Reading side-chain changes in a nanobody against a DUF7344 domain

The target is a DUF7344 domain-containing protein from Haloplanus: MDAVFGVLSDARRRRTIRILQTREGSISVPALAETLAAREPGDPDPDRLVVSLQHVHLPKLETTGIVEYTSDRSGVQYGGGPLVERLLEQV

The starting binder is a 114-residue nanobody: QVQLVETGGGLVQPGGSLRLSCTASGFTGPIDLGTWYRQAPGKQRELVAVIVYEDGSTNYTDSVRGRFTISRDNTKNMVYLQMNSLKPEDTAVYYCNVGTTSSWGQGTQVTVSS

Predicted starting complex, target first:
Amino acid sequence: MDAVFGVLSDARRRRTIRILQTREGSISVPALAETLAAREPGDPDPDRLVVSLQHVHLPKLETTGIVEYTSDRSGVQYGGGPLVERLLEQV
Amino acid sequence: QVQLVETGGGLVQPGGSLRLSCTASGFTGPIDLGTWYRQAPGKQRELVAVIVYEDGSTNYTDSVRGRFTISRDNTKNMVYLQMNSLKPEDTAVYYCNVGTTSSWGQGTQVTVSS
């Protein structure tokens, strides 16, 4: 529980989860970064977002089971369940 | 208006050391990572090192692993790159970033030659 709360405390990680929840399949990390860049304040650079996702956010989301990498690790998809969805409603 | 200023470059002999510093200002939001890139003549800019701000974990491109160390100042928006055992192939302009900003500094030249 505490690990999931910590992971969900970051706005970029919450946006990432919301993007993935609306899809039926995986998304490439570059495409996810483009989507985040379009939605985040501050207009972050998509290429820099790929680095941020790969090194900071996706590892944390994967470790807690909230996202899953594809078998070739080129993309990610939502892997969370009802608990994660309920916690997101509270934030 | 994020501003990035790289310092510490110079001319050094093979086997030498340099310490690069990155000063960042103008941020309006949280910072998740620090990075160093380099661009050698005639090549594209490449990522060299990453440090995650929250837990201090690091990652490096294979050609510098074991020789370069990225670090940060926990109380300031500063990132450092300690470069040891320098080789001629490390010759490049080095650029930093803090967070995911689209800004680039002017960089700092590192030249390794005998």
């Amino acid at each position: 529980m505490d690990a999931v709360f910590g992971v969900l405390s970051d706005a970029r990680r919450r946006r990432t989860i919301r993007i993935l929840q609306t899809r039926e399949g995986s998304i490439s990390v570059p495409a996810l970064a483009e989507t985040l860049a379009a939605r985040e304040p501050g207009d972050p650079d998509p290429d820099r977002l790929v680095v941020s996702l790969q090194h900071v956010h996706l590892p944390k989301l994967e470790t807690t089971g909230i996202v899953e990498y594809t078998s070739d690790r080129s993309g990610v998809q939502y892997g969370g369940g009802p608990l994660v969805e309920r916690l997101l409603e509270q934030v | 208006q994020v501003q990035l200023v790289e310092t510490g470059g110079g001319l050094v002999q093979p086997g030498g050391s340099l310490r690069l510093s990155c000063t960042a200002s103008g941020f309006t939001g949280p910072i998740d990572l620090g990075t160093w890139y380099r661009q050698a003549p005639g090549k594209q800019r490449e990522l060299v090192a990453v440090i995650v701000y929250e837990d201090g974990s690091t990652n490096y491109t294979d050609s510098v692993r074991g020789r370069f160390t990225i670090s940060r100042d926990n109380t300031k928006n500063m990132v450092y790159l300690q470069m040891n055992s320098l080789k001629p192939e490390d010759t490049a302009v080095y650029y930093c970033n803090v967070g995911t900003t689209s800004s680039w500094g002017q960089g700092t030249q590192v030249t390794v030659s005998s």

The site is largely helical. The target presents Arg12 and a stretch from Arg48 to Lys60, with Asp45 on a neighbouring loop. The binder meets these with its three variable loops, CDR1, CDR2 and CDR3, and several framework residues. Numbering is sequential along each chain, rather than by an antibody scheme. Nothing here is measured; all structures and effects are predicted. Each trial alters the working design, the best binder so far.

Swapping in D32H+D55G is predicted to leave a far weaker binder, with no reliable pose. Asp32 in CDR1 had formed a salt bridge with the target's Arg12 and hydrogen bonds with its Ser52 and His57, whereas Asp55 in CDR2 had no steady contact. Losing the Asp32 carboxylate is the likelier cause, and the starting design stays.

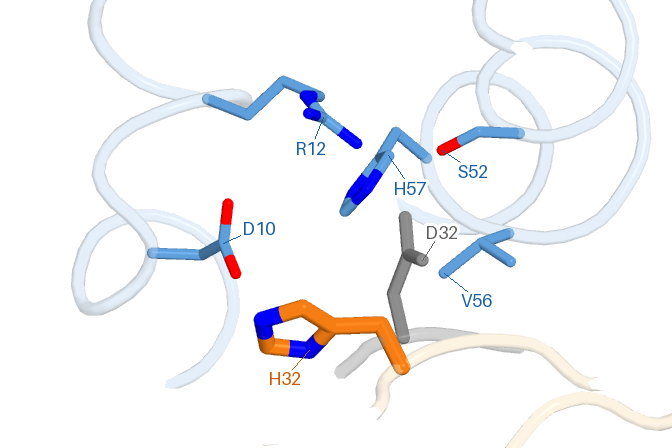
D32H laid onto the earlier pose near target Arg12, Ser52 and His57, with the old side chain gray, the new one orange and target residues blue. Only one of the repeated predictions is pictured each time, with dashes for its possible hydrogen bonds; a bond that most other predictions lack is treated as absent in the text.

T35V+N97V makes little difference to predicted binding and is not kept. Position 35 in CDR1 only grazes the target's Val51 either way. In CDR3, valine still rests against the target's Arg48 but cannot make Asn97's hydrogen bond. That bond may be dispensable, or offset by a new salt bridge from the binder's Glu54 to the target's Arg13.

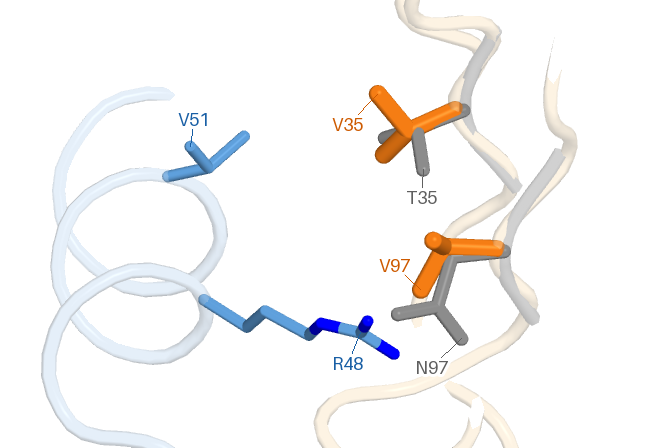
T35V+N97V with target Arg48 and Val51.

The mutant V52N+E54D is predicted to be affinity-enhancing and becomes the working design. In CDR2, Val52 had simply lain against the target's His55 and Val56. Asparagine keeps the Val56 contact and hydrogen-bonds to the His55 backbone, while the shorter Asp54 retains the salt bridge to the target's Lys60. The added hydrogen bond is a plausible explanation, though the two substitutions are not separated.

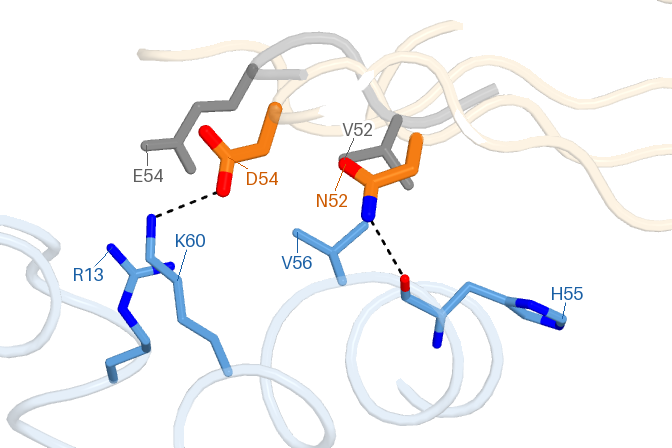
V52N+E54D with target His55, Val56 and Lys60.

Introducing D32Y+L33I+T100M+T101L should, by prediction, leave a much weaker binder. No dependable pose emerges, and the set is dropped. Besides Asp32, it removes Thr100 in CDR3, which hydrogen-bonded to the target's Arg12, paired backbones with its Asp45 and sat against its Arg48 and Leu49. Both side chains that held Arg12 are gone, which may explain the loss.

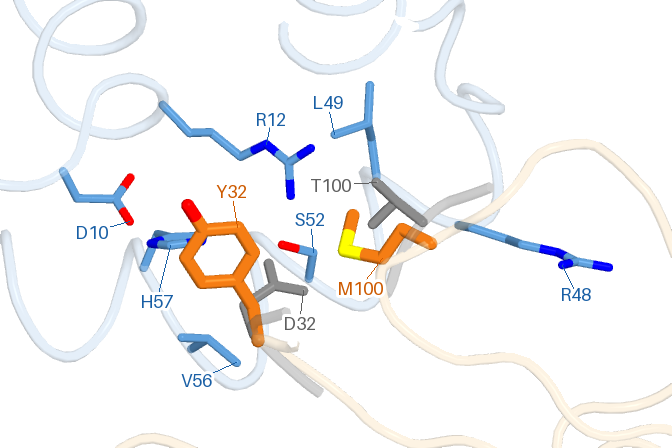
T100M and D32Y laid onto the earlier pose near target Arg12, Arg48 and His57.

D32E+L33F+N52V+T100D makes the modelled binding far worse, again without a trustworthy pose, and is discarded. Glutamate preserves the charge at 32 but reaches farther, phenylalanine adds bulk where Leu33 met the target's Val51 and Ser52, and valine cannot make Asn52's hydrogen bond. Offering acids to the target's Arg12 is evidently not enough.

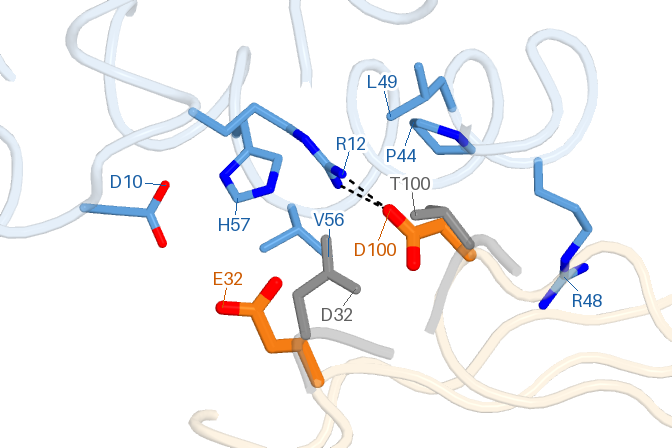
T100D and D32E with target Arg12, Arg48 and His57.

The mutant S102K is computed to be affinity-enhancing and is carried forward. Ser102 in CDR3 touched only the target's Asp45. Lysine lies along the target's Asp43, Pro44 and Asp45 and forms a salt bridge with Asp43. This lone substitution earns the credit, probably because a long, positive side chain suits an acidic loop.

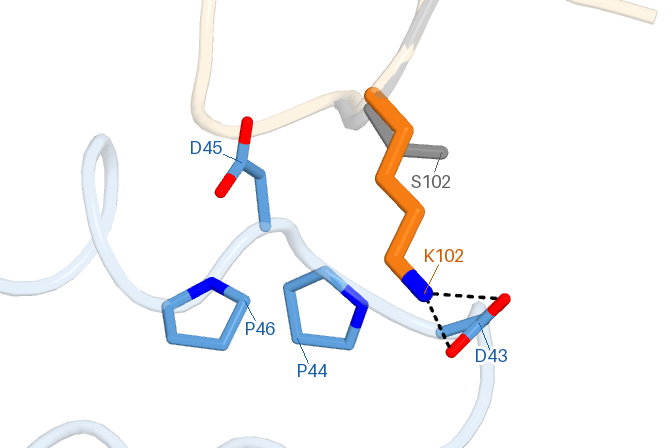
S102K with target Asp43, Pro44 and Asp45.

Swapping in D32R+N97D+T101I+S103F gives a far weaker binder in the prediction, with no credible pose, so the working design stands. Arginine at 32 would face the target's Arg12 with a like charge. The other three substitutions alter CDR3 residues that hydrogen-bonded to the target's Arg48, so the blame cannot be narrowed.

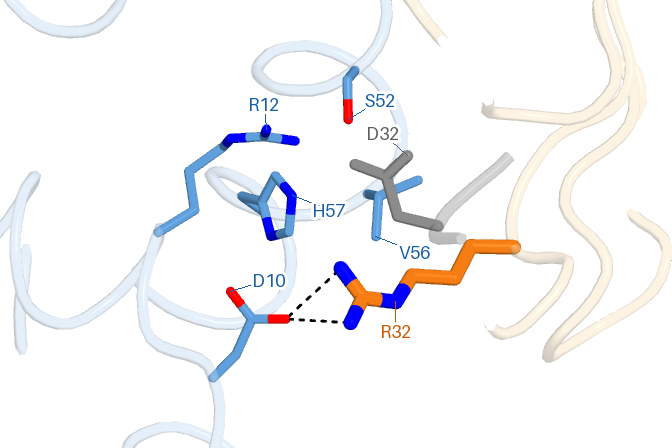
D32R with target Arg12, Ser52 and His57.

N59I is predicted to make the nanobody bind worse and is left out. Asparagine and isoleucine at this CDR2 position both rest against the target's His55. The contacts do not explain the loss.

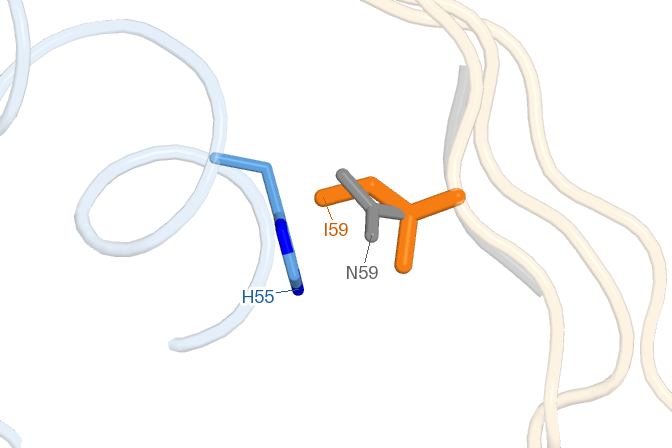
N59I with target His55.

The mutant P30K+G34A, in CDR1, is predicted to be about affinity-neutral and is not adopted. Pro30 had no steady contact, while lysine forms a salt bridge with the target's Asp10 but also approaches its positive Arg13. Attraction and repulsion may cancel. Position 34 makes no lasting contact either way, and the target's Arg48 trades hydrogen bonds with CDR3 for one with the binder's Thr35.

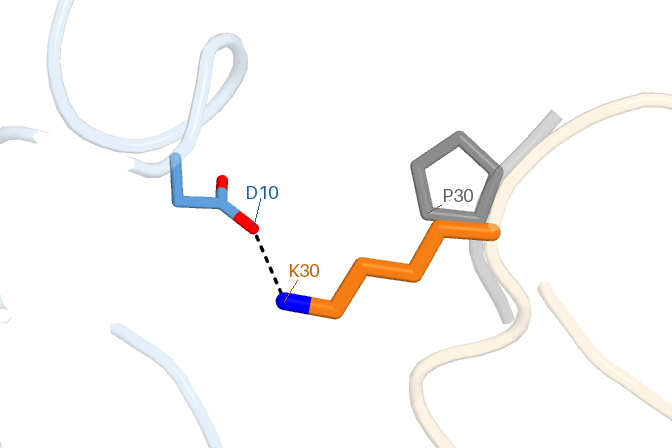
P30K with target Asp10.

Putting in N52V+D54E+T100D+K102S is expected to leave a far weaker binder, and it is rejected. Three of these substitutions undo earlier changes, giving up the bonds to the target's His55 backbone and Asp43. Asp100 forms a salt bridge with the target's Arg12 but loses the backbone pairing with its Asp45, and the binder's Asp32 loses its salt bridge and both hydrogen bonds. In this setting, the two acids may compete for one arginine.

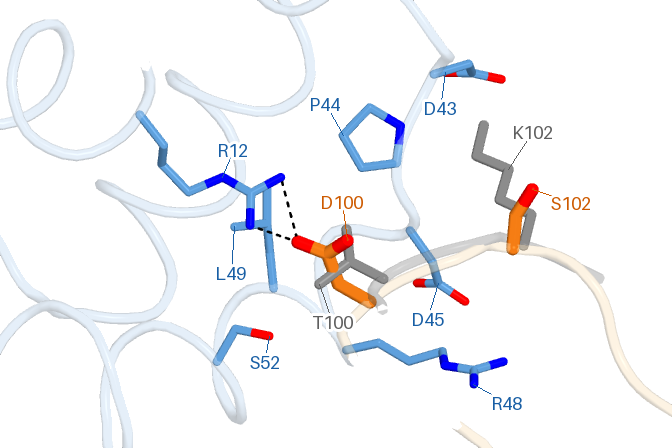
T100D and K102S with target Arg12, Asp43 and Asp45.

D32Y+L33M+N59L+S103K makes predicted binding much worse and is also set aside. With no reliable pose, only the old contacts can guide us. The set removes the Asp32 carboxylate, reshapes its neighbour and puts a positive side chain at 103, whose backbone had bonded to the target's Arg48. Any of these could contribute.

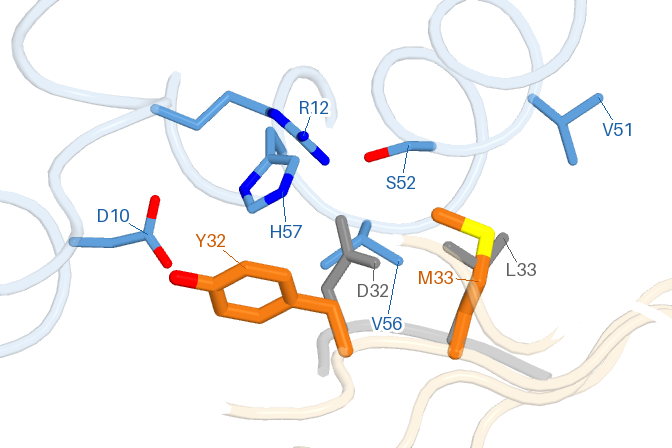
L33M and D32Y laid onto the earlier pose near target Arg12, Val51 and Ser52.

The mutant V50H+N52F, in CDR2, is computed to be strongly affinity-reducing and goes no further. Histidine at 50 keeps the target's Val51 but loses its His55. Phenylalanine at 52 touches the target's Val51, His55 and Val56, yet cannot hydrogen-bond to the backbone. The binder's Leu33 and Leu47 each lose a contact too, suggesting that the two rings disturb the fit against the helix.

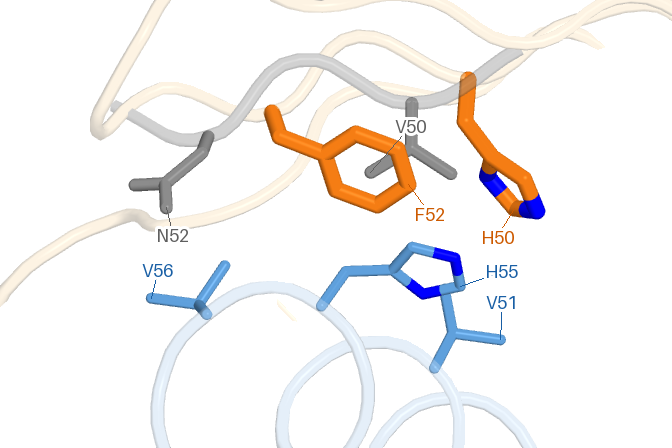
V50H+N52F with target Val51, His55 and Val56.

Swapping in T101K alone is predicted to leave a far weaker binder, so threonine stays. The backbone of Thr101 had hydrogen-bonded to the target's Arg48, whereas lysine merely brushes the target's Gly42, Asp45 and Arg48. The binder's Asn97 also loses its bond to Arg48, and Lys102 lies less closely against the target's Asp43. The substitution seems to unsettle CDR3, one position away from where lysine helped.

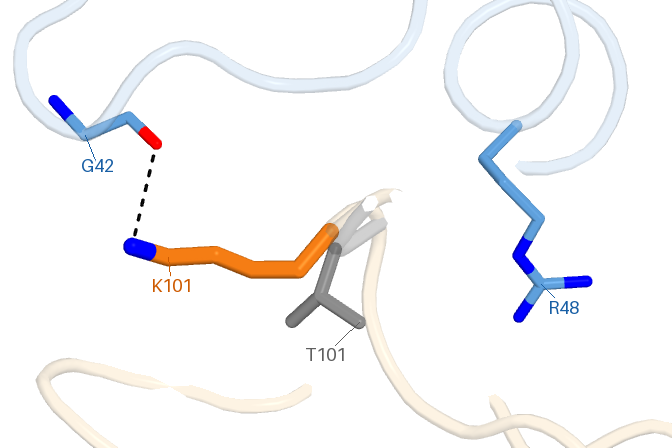
T101K with target Gly42 and Arg48.

D32Y+L33I+D54H+T100D makes the nanobody bind worse in the model and is not retained. Tyr32 hydrogen-bonds to the target's Asp10 and lies against its Arg12, Val56 and His57, while Ile33 adds a Val56 contact. Asp100 takes over the salt bridge to Arg12, and His54 touches the target's Lys60 without one. The new contacts apparently fail to repay the lost polar bonds.

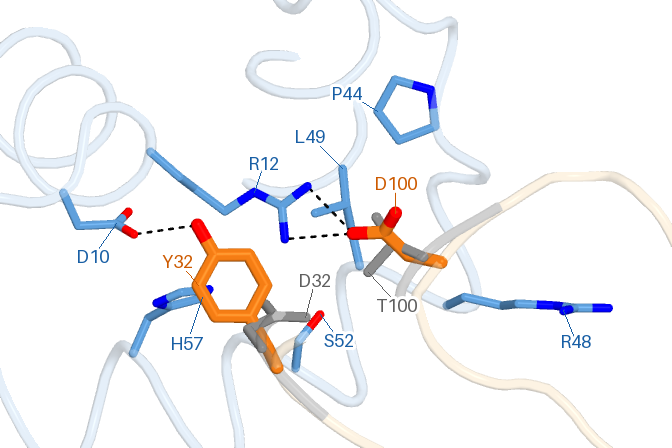
T100D and D32Y with target Asp10, Arg12 and His57.

The mutant P30K+G56D is predicted to be roughly affinity-neutral, leaving the working design unchanged. Lys30 again pairs with the target's Asp10 while sitting near its Arg13. Position 56 in CDR2 has no steady contact as either glycine or aspartate.

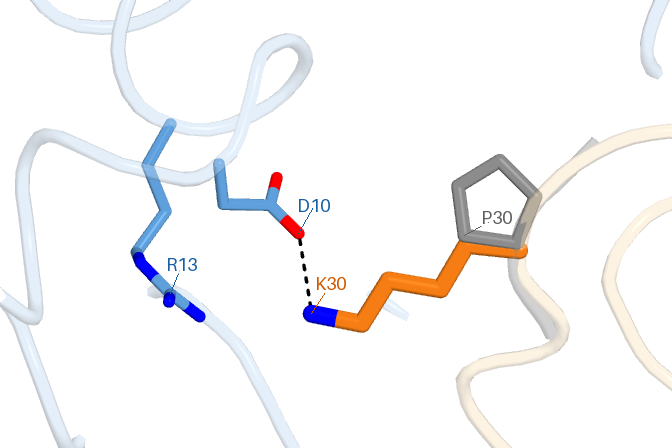
P30K with target Asp10 and Arg13.

Introducing D32G+N52D+T101I+S103G is expected to leave a much weaker binder, and it is dropped. Glycine forfeits all of Asp32's polar bonds. Asp52 gains a salt bridge to the target's Lys60 but loses the bond to its His55 backbone, as befits a side chain that lacks asparagine's hydrogen-bond donor. Positions 101 and 103 keep their backbone bonds to the target's Arg48, so suspicion falls mainly on 32 and 52.

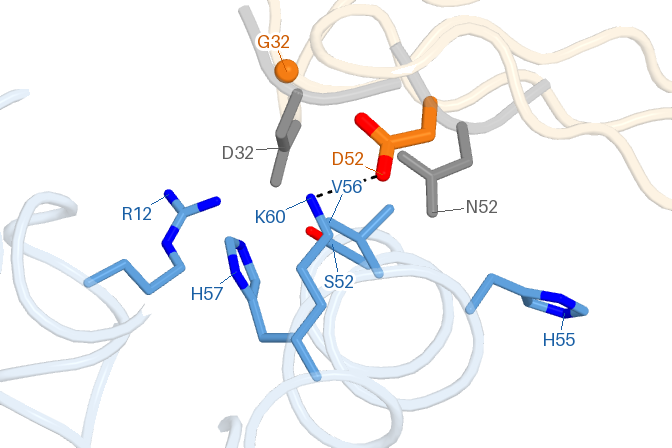
N52D and D32G with target Arg12, His55 and Lys60.

D54E+G56D+S57R+S103N is predicted to make the nanobody bind better and becomes the working design. The longer Glu54 forms salt bridges with both Arg13 and Lys60 of the target and touches its Val56, though it also nears its negative Asp10. The binder's positions 56 and 57 make no steady contact, and Asn103 keeps the backbone bond to the target's Arg48. Glutamate's reach may explain the gain, but the starting design had Glu54 with only the Lys60 bridge, so its new neighbours may matter too.

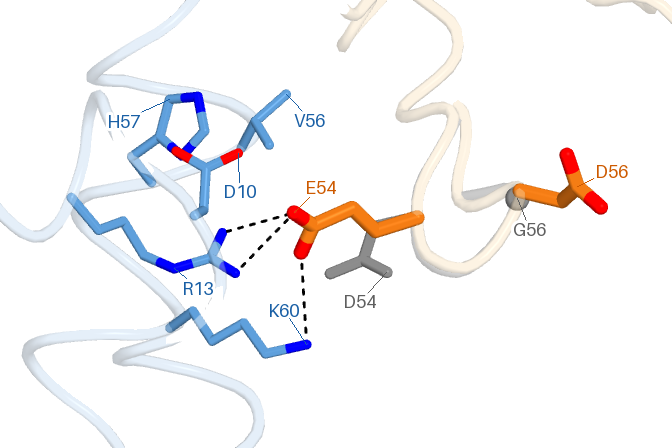
D54E and G56D with target Arg13, Val56 and Lys60.

The mutant P30K, now on its own, is computed to be essentially affinity-neutral and is not kept. Lysine again sits between the target's Asp10 and Arg13, and binder contacts around the target's Arg48 reshuffle. A new salt bridge need not pay when a like charge lies beside it.

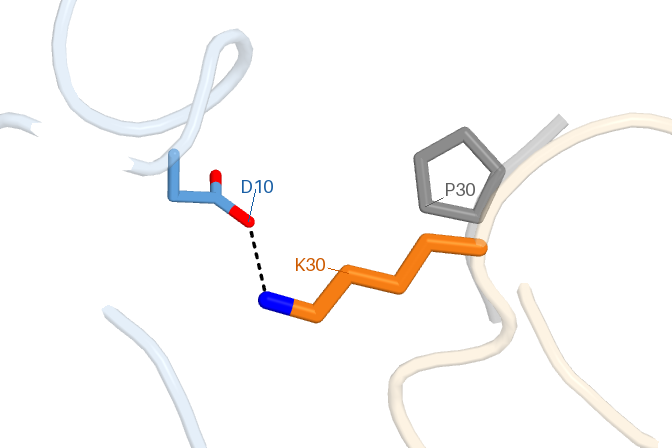
P30K with target Asp10.

Swapping in N97Y+T101Y is predicted to leave a weaker binder and is not adopted. Tyr97 still lies against the target's Arg48, but both positions lose their hydrogen bonds to it, and the binder's Lys102 slips off the target's Pro44. Since valine was tolerated at 97, ring bulk or the change at 101 seems likelier to blame than the lost Asn97 bond.

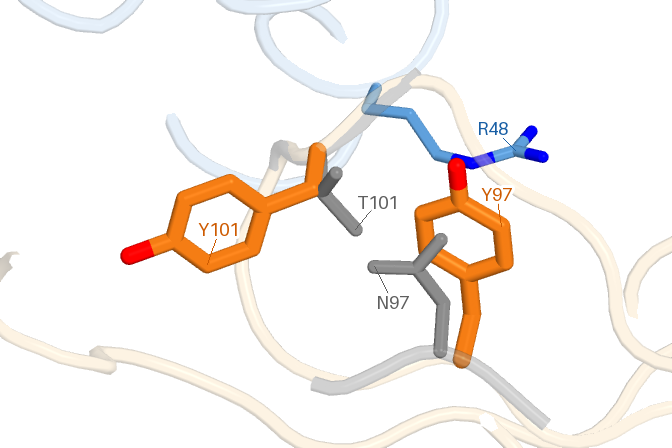
N97Y+T101Y with target Arg48.

The best design overall carries V52N+G56D+S57R+S102K+S103N, with position 54 back at glutamate. It is predicted to bind far better than the start, with a confidently modelled interface: QVQLVETGGGLVQPGGSLRLSCTASGFTGPIDLGTWYRQAPGKQRELVAVINYEDDRTNYTDSVRGRFTISRDNTKNMVYLQMNSLKPEDTAVYYCNVGTTKNWGQGTQVTVSS

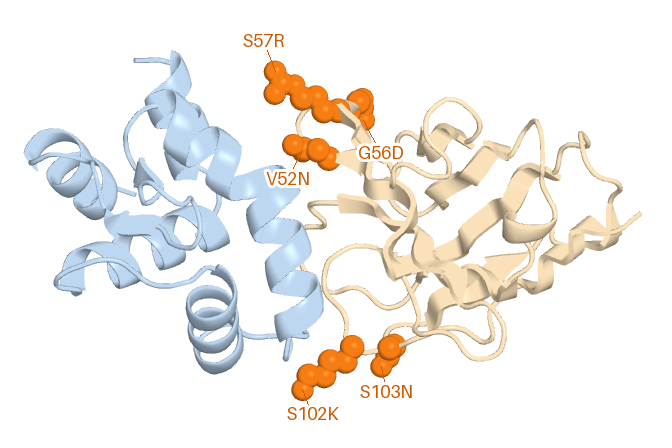
The final complex, with the target pale blue, the binder pale orange and side chains that differ from the start as orange spheres.

The predictions favor a binder that holds the target's Arg12 with Asp32 and Thr100. Every variant replacing either fares worse, although always alongside other substitutions. Along the target's helix, they favor modest hydrophobic side chains at binder positions 33 and 50, asparagine at 52 to bond with the target's His55 backbone, and asparagine over isoleucine at 59. An acid at 54 suits the target's Lys60, and glutamate can also reach its Arg13.

In CDR3, the predictions favor keeping Thr101 beside the target's Arg48 and placing lysine at 102 against the acidic loop around its Asp43. They argue against lysine at 101 and against paired rings at 50 and 52 or at 97 and 101, and they show no net gain from lysine at 30.